Nanobody variants against a bacterial PfkB domain-containing carbohydrate kinase

Target sequence: MKKIETIEDMDKYGKKIIEMGAQNAIVSYGKKGSMFFSKDGHSYISEEIHVNEVVNSVACRDAMISGFIGTLARTSDTLEAYKVAVAAATATAEVLDLPTREEIEKIIPKVVINQFS

Starting nanobody, numbered sequentially rather than by an antibody scheme: DVQLVESGGGLVNPGGSLRLSCAASGRTSSNDPMGWFRQAPGKEREFVVAIIREDFTKDAVSLEGRFTISRDNAKNTVYLQINSLRPEDTAVYYCASRRPGGVGDPRGEGGYDYWGQGTLVTVSS

Predicted starting complex, target first:
Amino acid sequence: MKKIETIEDMDKYGKKIIEMGAQNAIVSYGKKGSMFFSKDGHSYISEEIHVNEVVNSVACRDAMISGFIGTLARTSDTLEAYKVAVAAATATAEVLDLPTREEIEKIIPKVVINQFS
Amino acid sequence: DVQLVESGGGLVNPGGSLRLSCAASGRTSSNDPMGWFRQAPGKEREFVVAIIREDFTKDAVSLEGRFTISRDNAKNTVYLQINSLRPEDTAVYYCASRRPGGVGDPRGEGGYDYWGQGTLVTVSS
């Protein structure tokens, strides 16, 4: 992770993961947000996540993964799954405990995602 | 609602520089993607440059880095610095922004929800 210092570094790393056979990849860069990589060759970048306690970084990553996988299984929509993943991570960063579904759902419409390439 | 007002256009000599401003008002956020587009006479509107986050901008490769975007969050204003102006840069320049939230491609018109009325830049010969 020390090798990934810029958004451009993150883009290269995530595309390599897809080239190695992954169908989807989410690469997190702490408070600076994350990128999503799909098999179709596009990459997307999320907004920065406002700081919470460092001790919650594992919980944020777990919430992101759970949100992505659960939404993908329900909808088969990878971008919707990524949006929910970002919202779940954001909600987790904003609270001391695990966020409720309602807290996550409040954040989903505010999530900003941009196509990077 | 967001309102965007461009300014700074005018007549300039080839090789010159110009700075355009886009003042945003209404429900704005420092995290909203903002971009500049241009439309030359008889052509389709094309992407110039965008700022997505303070540490991430995207520019049209064909413009060879001559166009730079910056943002002053205290003034809710983005700027377009145009250097080494050429006659083919003559166009109406539009500022655009996206409403809070959503997924978009900042290089396309579809990535933006609000548009200014444009400011004309004419490069004489």

Every structure and outcome here reflects a computer prediction of the interface, not a laboratory measurement.

1. What does p.Arg53Gly/p.Gly104Ile do? In the nanobody's CDR2, Arg53 hydrogen-bonds to the backbone of target Lys32 and Ser46, rests on Ile45 and forms a salt bridge with Glu48. In CDR3, Gly104 pairs backbone to backbone with target Ile113 and Gln115. The variant is predicted to weaken binding. No reliable pose emerges, and either replacement could be responsible.

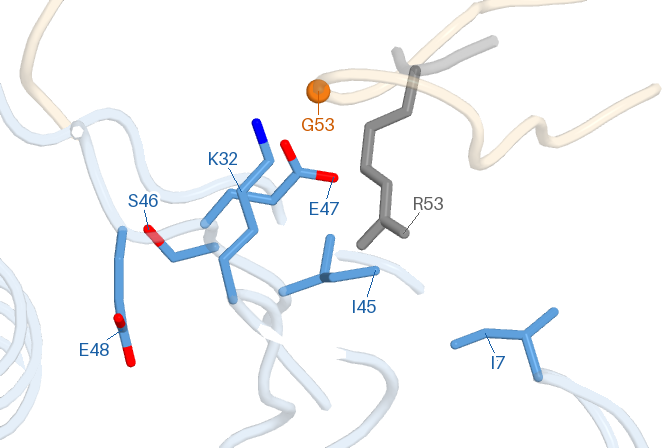
Nanobody p.Arg53Gly (old side chain gray, new orange) near target Lys32, Ile45, Ser46 and Glu48 (blue). Throughout, dashed lines are the polar contacts of just the one model drawn; only those that persist from model to model count as bonds in the text.

2. How about p.Arg53Gly/p.Gly102Leu? Nanobody Gly102 shares main-chain hydrogen bonds with target Val111 and Ile113. This pair is predicted to diminish binding, leaving the pose uncertain. Losing arginine's contacts or crowding the paired backbones might explain it.

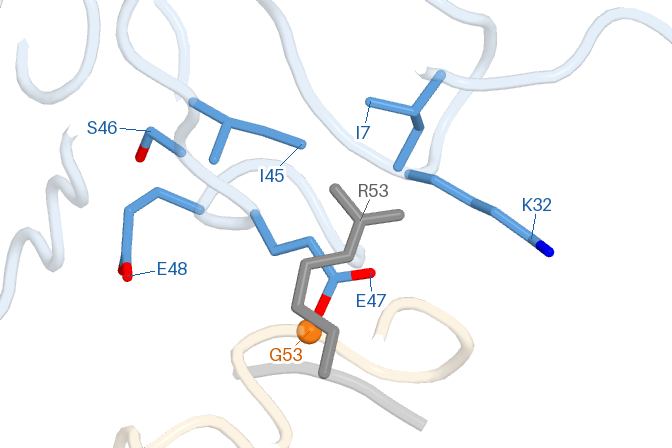
Replacement p.Arg53Gly beside target Lys32, Ile45 and Glu48.

3. Can p.Gly104Ser alone preserve the pairing with target Ile113 and Gln115? It is predicted to weaken binding, with no dependable pose. Serine can make the same backbone bonds, so the contacts do not explain this.

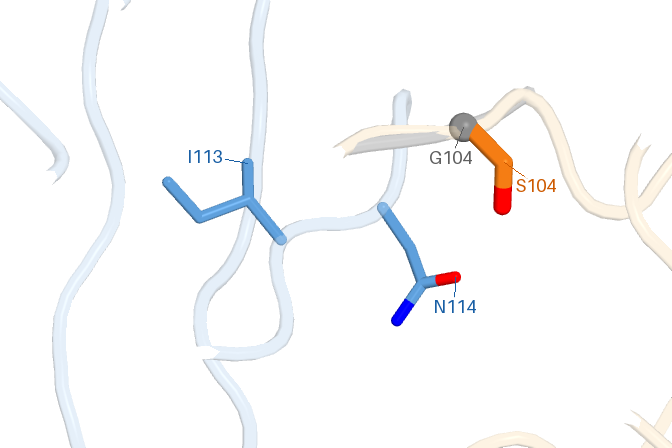
Replacement p.Gly104Ser with target Ile113 and Asn114.

4. What happens with p.Arg98Gly? This CDR3 arginine hydrogen-bonds to target Asn114 and the backbone of Ile113. The change is predicted to diminish binding, and the nanobody's placement becomes unclear. Arginine's long, hydrogen-donating side chain probably anchors the loop.

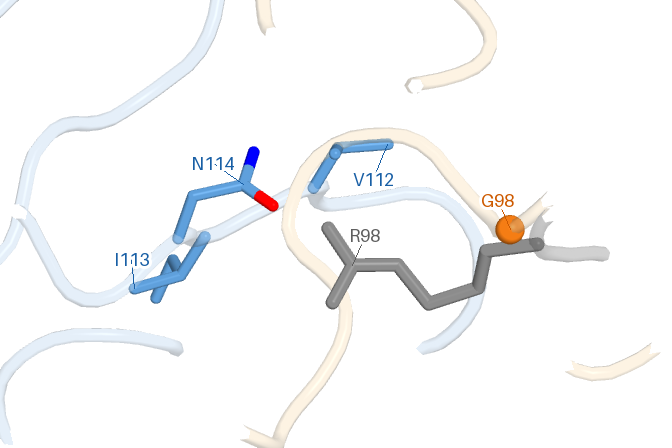
Replacement p.Arg98Gly, overlaid on the earlier pose, with target Ile113 and Asn114.

5. How does p.Arg53Gly/p.Phe56Leu/p.Arg98Lys fare? Besides both arginines, it alters CDR2's Phe56, which nestles against target Ile7, Ile45 and Phe116. Together these are predicted to weaken binding, without a settled pose. Leucine offers less surface and lysine fewer hydrogen-bond donors, but their effects cannot be separated.

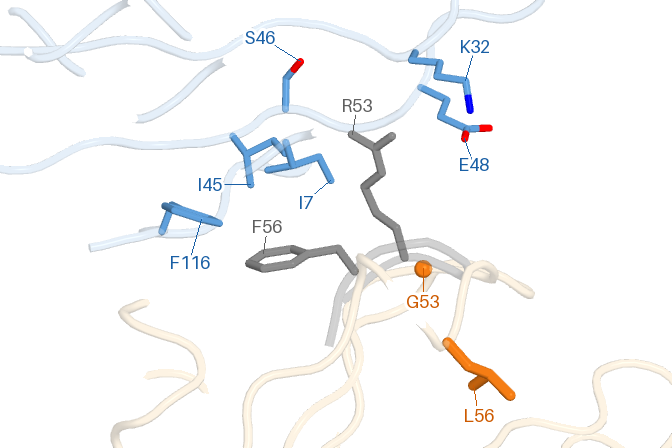
Replacements p.Arg53Gly/p.Phe56Leu, overlaid on the earlier pose, with target Ile7, Ile45 and Phe116.

6. Would p.Ile52Gln suit the CDR2 position that leans on target Asn114? It is predicted to diminish binding and yields no trustworthy pose. Despite its polar neighbor, this spot may need a compact, nonpolar side chain.

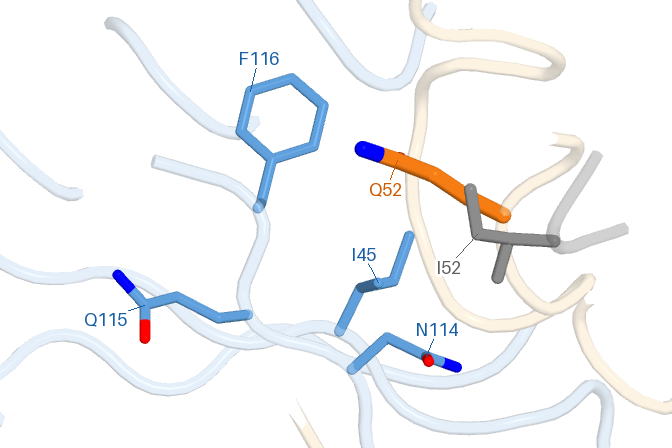
Replacement p.Ile52Gln, overlaid on the earlier pose, with target Asn114 and Phe116.

7. What about p.Pro33Leu/p.Arg53Leu/p.Phe56Trp? CDR1's Pro33 touches target Val112, while Arg53 and Phe56 flank target Ile45. The combination is predicted to weaken binding, and its position is unresolved. Lost proline rigidity or tryptophan's bulk could contribute, though neither is isolated.

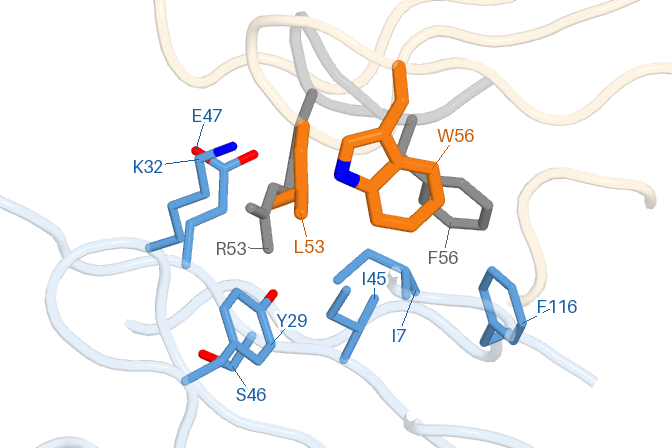
Replacements p.Arg53Leu/p.Phe56Trp with target Ile7, Ile45 and Phe116.

8. Does p.Ile52Val, one carbon shorter, change the fit against target Asn114? It is predicted to strengthen binding and becomes the current lead. Valine keeps that contact, while nanobody Asp55 now meets target Ile7 and nanobody Lys58 lies against target Phe116. The smaller branched side chain may let CDR2 settle differently.

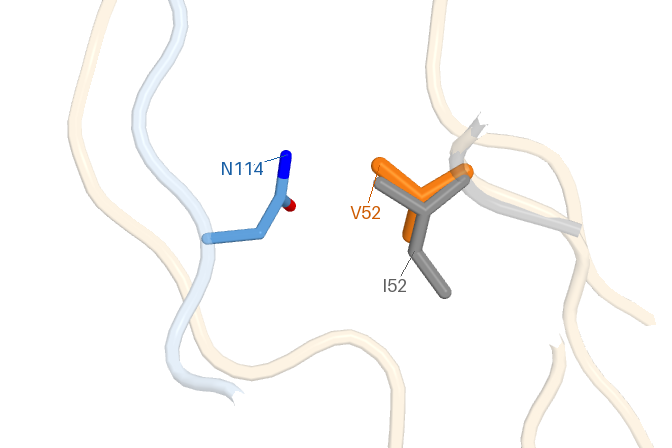
Replacement p.Ile52Val with target Asn114.

9. With Val52 carried forward, what does p.Arg98Asn/p.Pro100Asn bring? Arg98 bonds to target Ile113 and Asn114, whereas nanobody Pro100 only grazes target Pro109 and Val112. The variant is predicted to weaken binding sharply, with no credible pose. Asparagine may be too short to stand in for arginine, and removing proline may loosen CDR3.

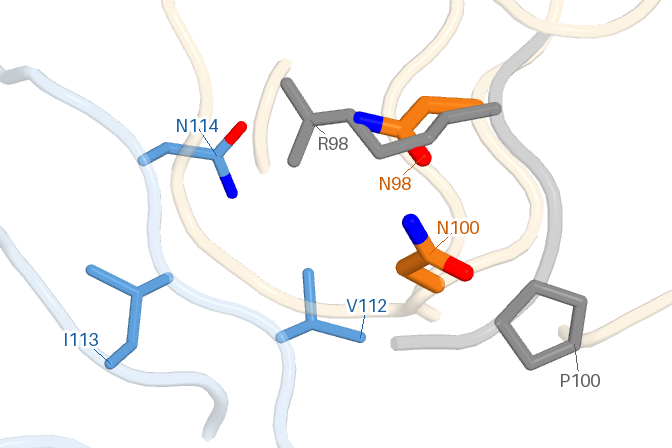
Replacements p.Arg98Asn/p.Pro100Asn, overlaid on the earlier pose, with target Val112 through Asn114.

10. How does p.Asn31Gln/p.Lys58Gly/p.Gly101Thr compare? Nanobody Asn31 hydrogen-bonds to target His50, Lys58 touches target Phe116 and bonds to its backbone, and Gly101 skims target Pro109 through Val112. These replacements are predicted to diminish binding greatly. The pose is indeterminate, and with all three loops altered, so is the cause.

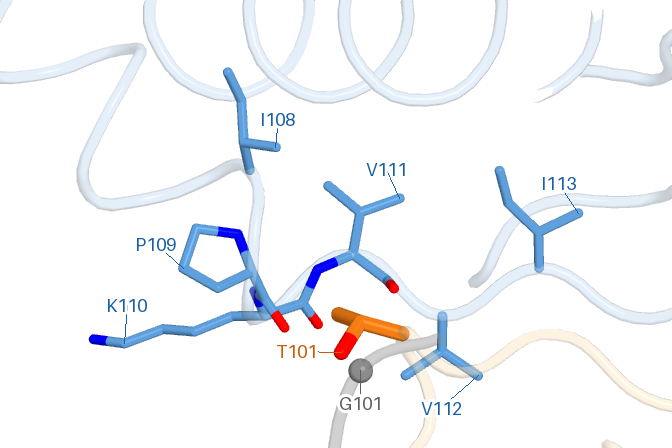
Replacement p.Gly101Thr, overlaid on the earlier pose, with target Pro109 through Val112.

11. What follows from p.Val52Ile/p.Arg53Phe/p.Phe56Tyr? In the current lead, Val52 touches target Asn114; Arg53 contacts target Lys32, Ile45 and Glu48; and Phe56 meets target Ile7, Ile45, Asn114 and Phe116. The trio is predicted to boost binding, and all three are carried forward. Ile52 still meets Asn114, Phe53 lies across target Ile45, Ser46 and Glu47, and Tyr56 contacts target Ile4, Ile7 and Phe116. Nanobody Pro106 also reaches Asn114, although the contacts gained with Val52 disappear. Aromatic rings plausibly suit this largely nonpolar patch, but no single replacement can take credit.

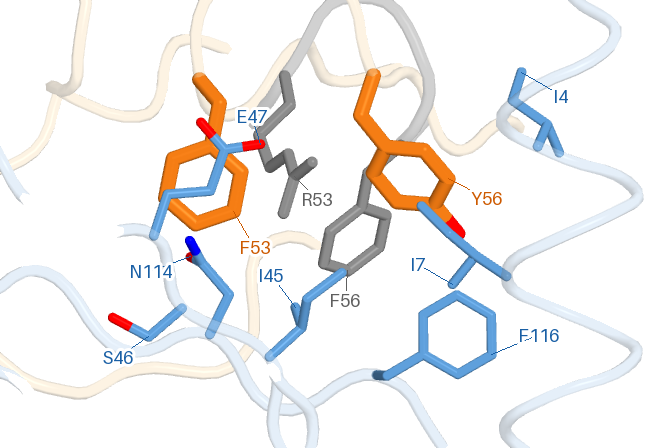
Replacements p.Arg53Phe/p.Phe56Tyr with target Ile4, Ile7, Ile45 and Phe116.

12. Where does p.Thr57Ile/p.Arg98Thr lead? Nanobody Thr57 brushes target Ile4, and Arg98 still bonds to target Ile113 and Asn114. This pair is predicted to weaken binding markedly, with no convincing placement. Threonine's short reach at 98 is the likelier cause, given the glycine result.

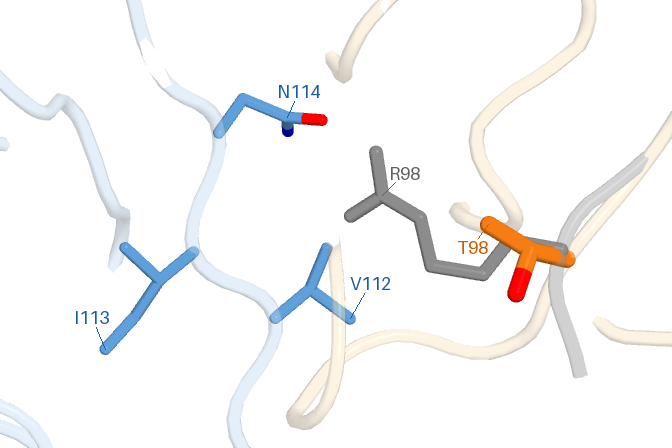
Replacement p.Arg98Thr, overlaid on the earlier pose, with target Ile113 and Asn114.

13. What is the effect of p.Phe53Trp/p.Asp55Asn/p.Asp105Asn? Phe53 covers target Ile45 through Glu47, Asp55 now forms a salt bridge with target Lys3, and Asp105 rests against target Gln115. The set is predicted to diminish binding steeply, and no firm pose results. An oversized ring or the lost negative charges could be responsible.

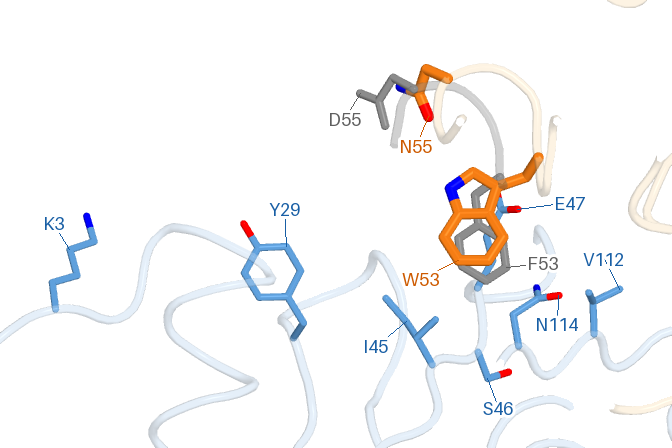
Replacements p.Phe53Trp/p.Asp55Asn with target Lys3 and Ile45 through Glu47.

14. How does p.Gly102Asn/p.Gly104Ala affect CDR3's backbone pairing with target Val111, Ile113 and Gln115? It is predicted to weaken binding severely, leaving the arrangement in doubt. These particular side chains may shift the loop's preferred shape, though the contacts cannot confirm that.

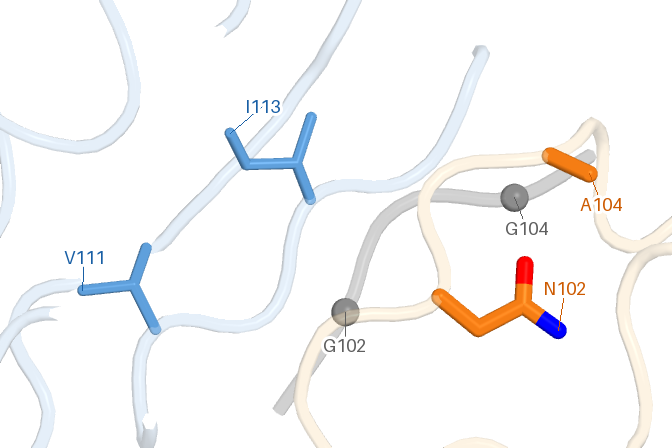
Replacements p.Gly102Asn/p.Gly104Ala, overlaid on the earlier pose, with target Val111 and Ile113.

15. What comes of p.Glu54Ala/p.Lys58Tyr? Nanobody Glu54 has no consistent target partner, and Lys58 now scarcely reaches target Phe116. The variant is predicted to strengthen binding, making it the current lead. Tyr58 hydrogen-bonds to the backbone of target Gln115, and nanobody Arg107 to that of Phe116. These bonds may secure the strand's end. Ala54 makes no steady contact, but an indirect contribution remains possible.

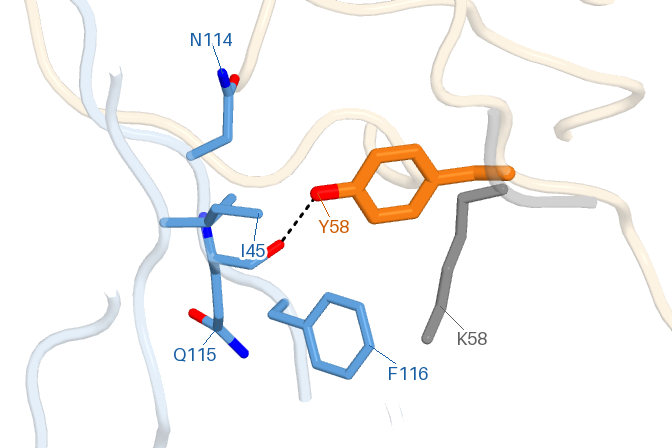
Replacement p.Lys58Tyr with target Gln115 and Phe116.

16. And p.Phe53Leu/p.Gly102Ser/p.Gly104Lys, which alters the ring on target Ile45 through Glu47 and both backbone-pairing glycines? It is predicted to leave binding about the same, so the current lead stays. Leu53 keeps target Ile45 and Glu47, Ser102 pairs only with Ile113, and Lys104 retains both backbone partners. Nanobody Tyr58 shifts from target Gln115 to Phe116 and Pro100 gains target Lys110, while Tyr56 loses Ile7 and Pro106 loses Asn114. Gains may offset losses, and glycine appears dispensable in this combination.

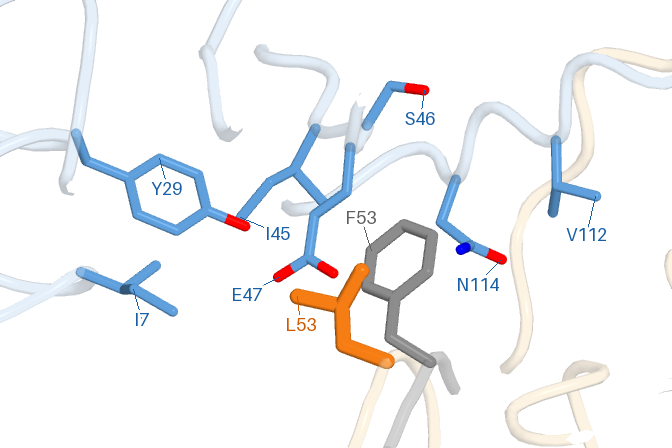
Replacement p.Phe53Leu with target Ile45, Ser46 and Glu47.

17. What results from p.Asp32Tyr/p.Arg98Pro/p.Gly102Ser? Nanobody Asp32 lacks a steady partner, Arg98 bonds to target Ile113 and Asn114, and Gly102 pairs with target Val111 and Ile113. The variant is predicted to diminish binding heavily, with no clear pose. Suspicion falls on proline, which cannot donate arginine's hydrogen bonds, although it is not tested alone.

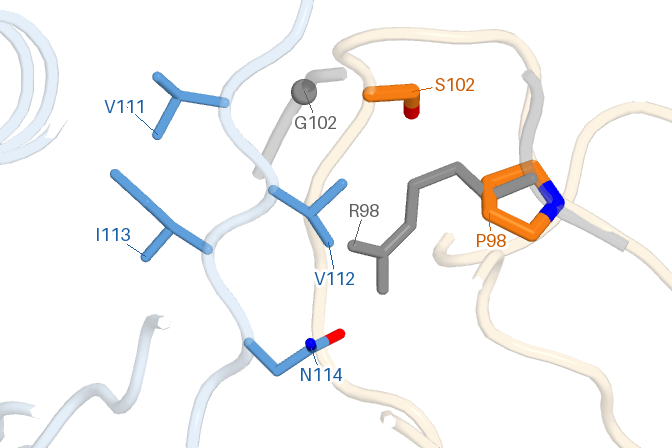
Replacements p.Arg98Pro/p.Gly102Ser, overlaid on the earlier pose, with target Val111 through Asn114.

18. Does p.Ser29Val/p.Asp105Asn matter? Nanobody Ser29 has no regular target contact, and Asp105 sits against target Gln115. The pair is predicted to weaken binding. Yet Val29 stays uninvolved, Asn105 keeps Gln115, and nanobody Tyr58 adds contact with target Phe116, so the contacts leave the decline unexplained.

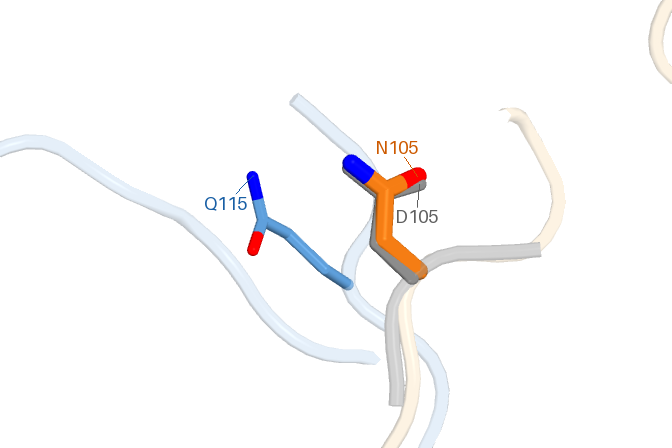
Replacement p.Asp105Asn with target Gln115.

The best design overall is variant 15, which differs from the start by p.Arg53Phe/p.Glu54Ala/p.Phe56Tyr/p.Lys58Tyr. It is predicted to strengthen binding greatly over the start, though its modelled interface is only moderately certain.

Final sequence: DVQLVESGGGLVNPGGSLRLSCAASGRTSSNDPMGWFRQAPGKEREFVVAIIFADYTYDAVSLEGRFTISRDNAKNTVYLQINSLRPEDTAVYYCASRRPGGVGDPRGEGGYDYWGQGTLVTVSS

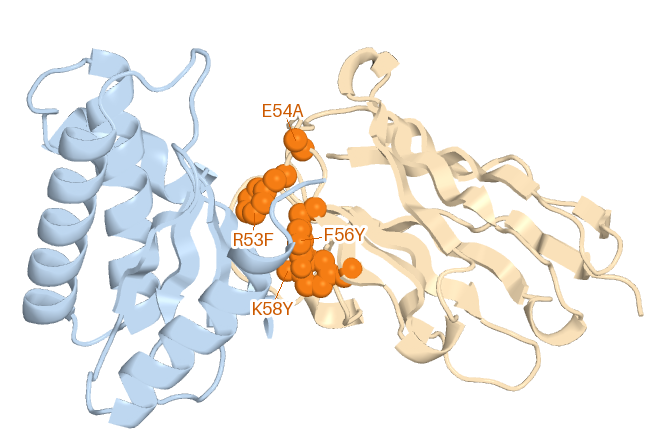
The final complex, with the target pale blue, the nanobody pale orange and changed side chains as orange spheres.

The predictions favor a binder that grips the target's C-terminal strand. Nanobody Gly102 and Gly104 pair with the backbone of target Val111, Ile113 and Gln115, while Arg98 bonds to Ile113 and Asn114. Around them, nanobody Pro33, Val103, Pro106 and Asp105 rest on target Val112, Ile113, Asn114 and Gln115, respectively.

In CDR2, they favor isoleucine or valine at 52 against target Asn114, and phenylalanine, or perhaps leucine, at 53 over target Ile45. Tyr56 meets target Ile7 and Phe116 and hydrogen-bonds to Glu8, while nanobody Tyr58 and Arg107 bond to the backbone at the strand's end.

The predictions argue against replacing Arg98 or putting glutamine at 52. Changes to the two pairing glycines are risky, being tolerated in only one combination. Tryptophan at 53 or 56 and asparagine at 55 or 105 also warrant caution, though each appears only alongside other replacements.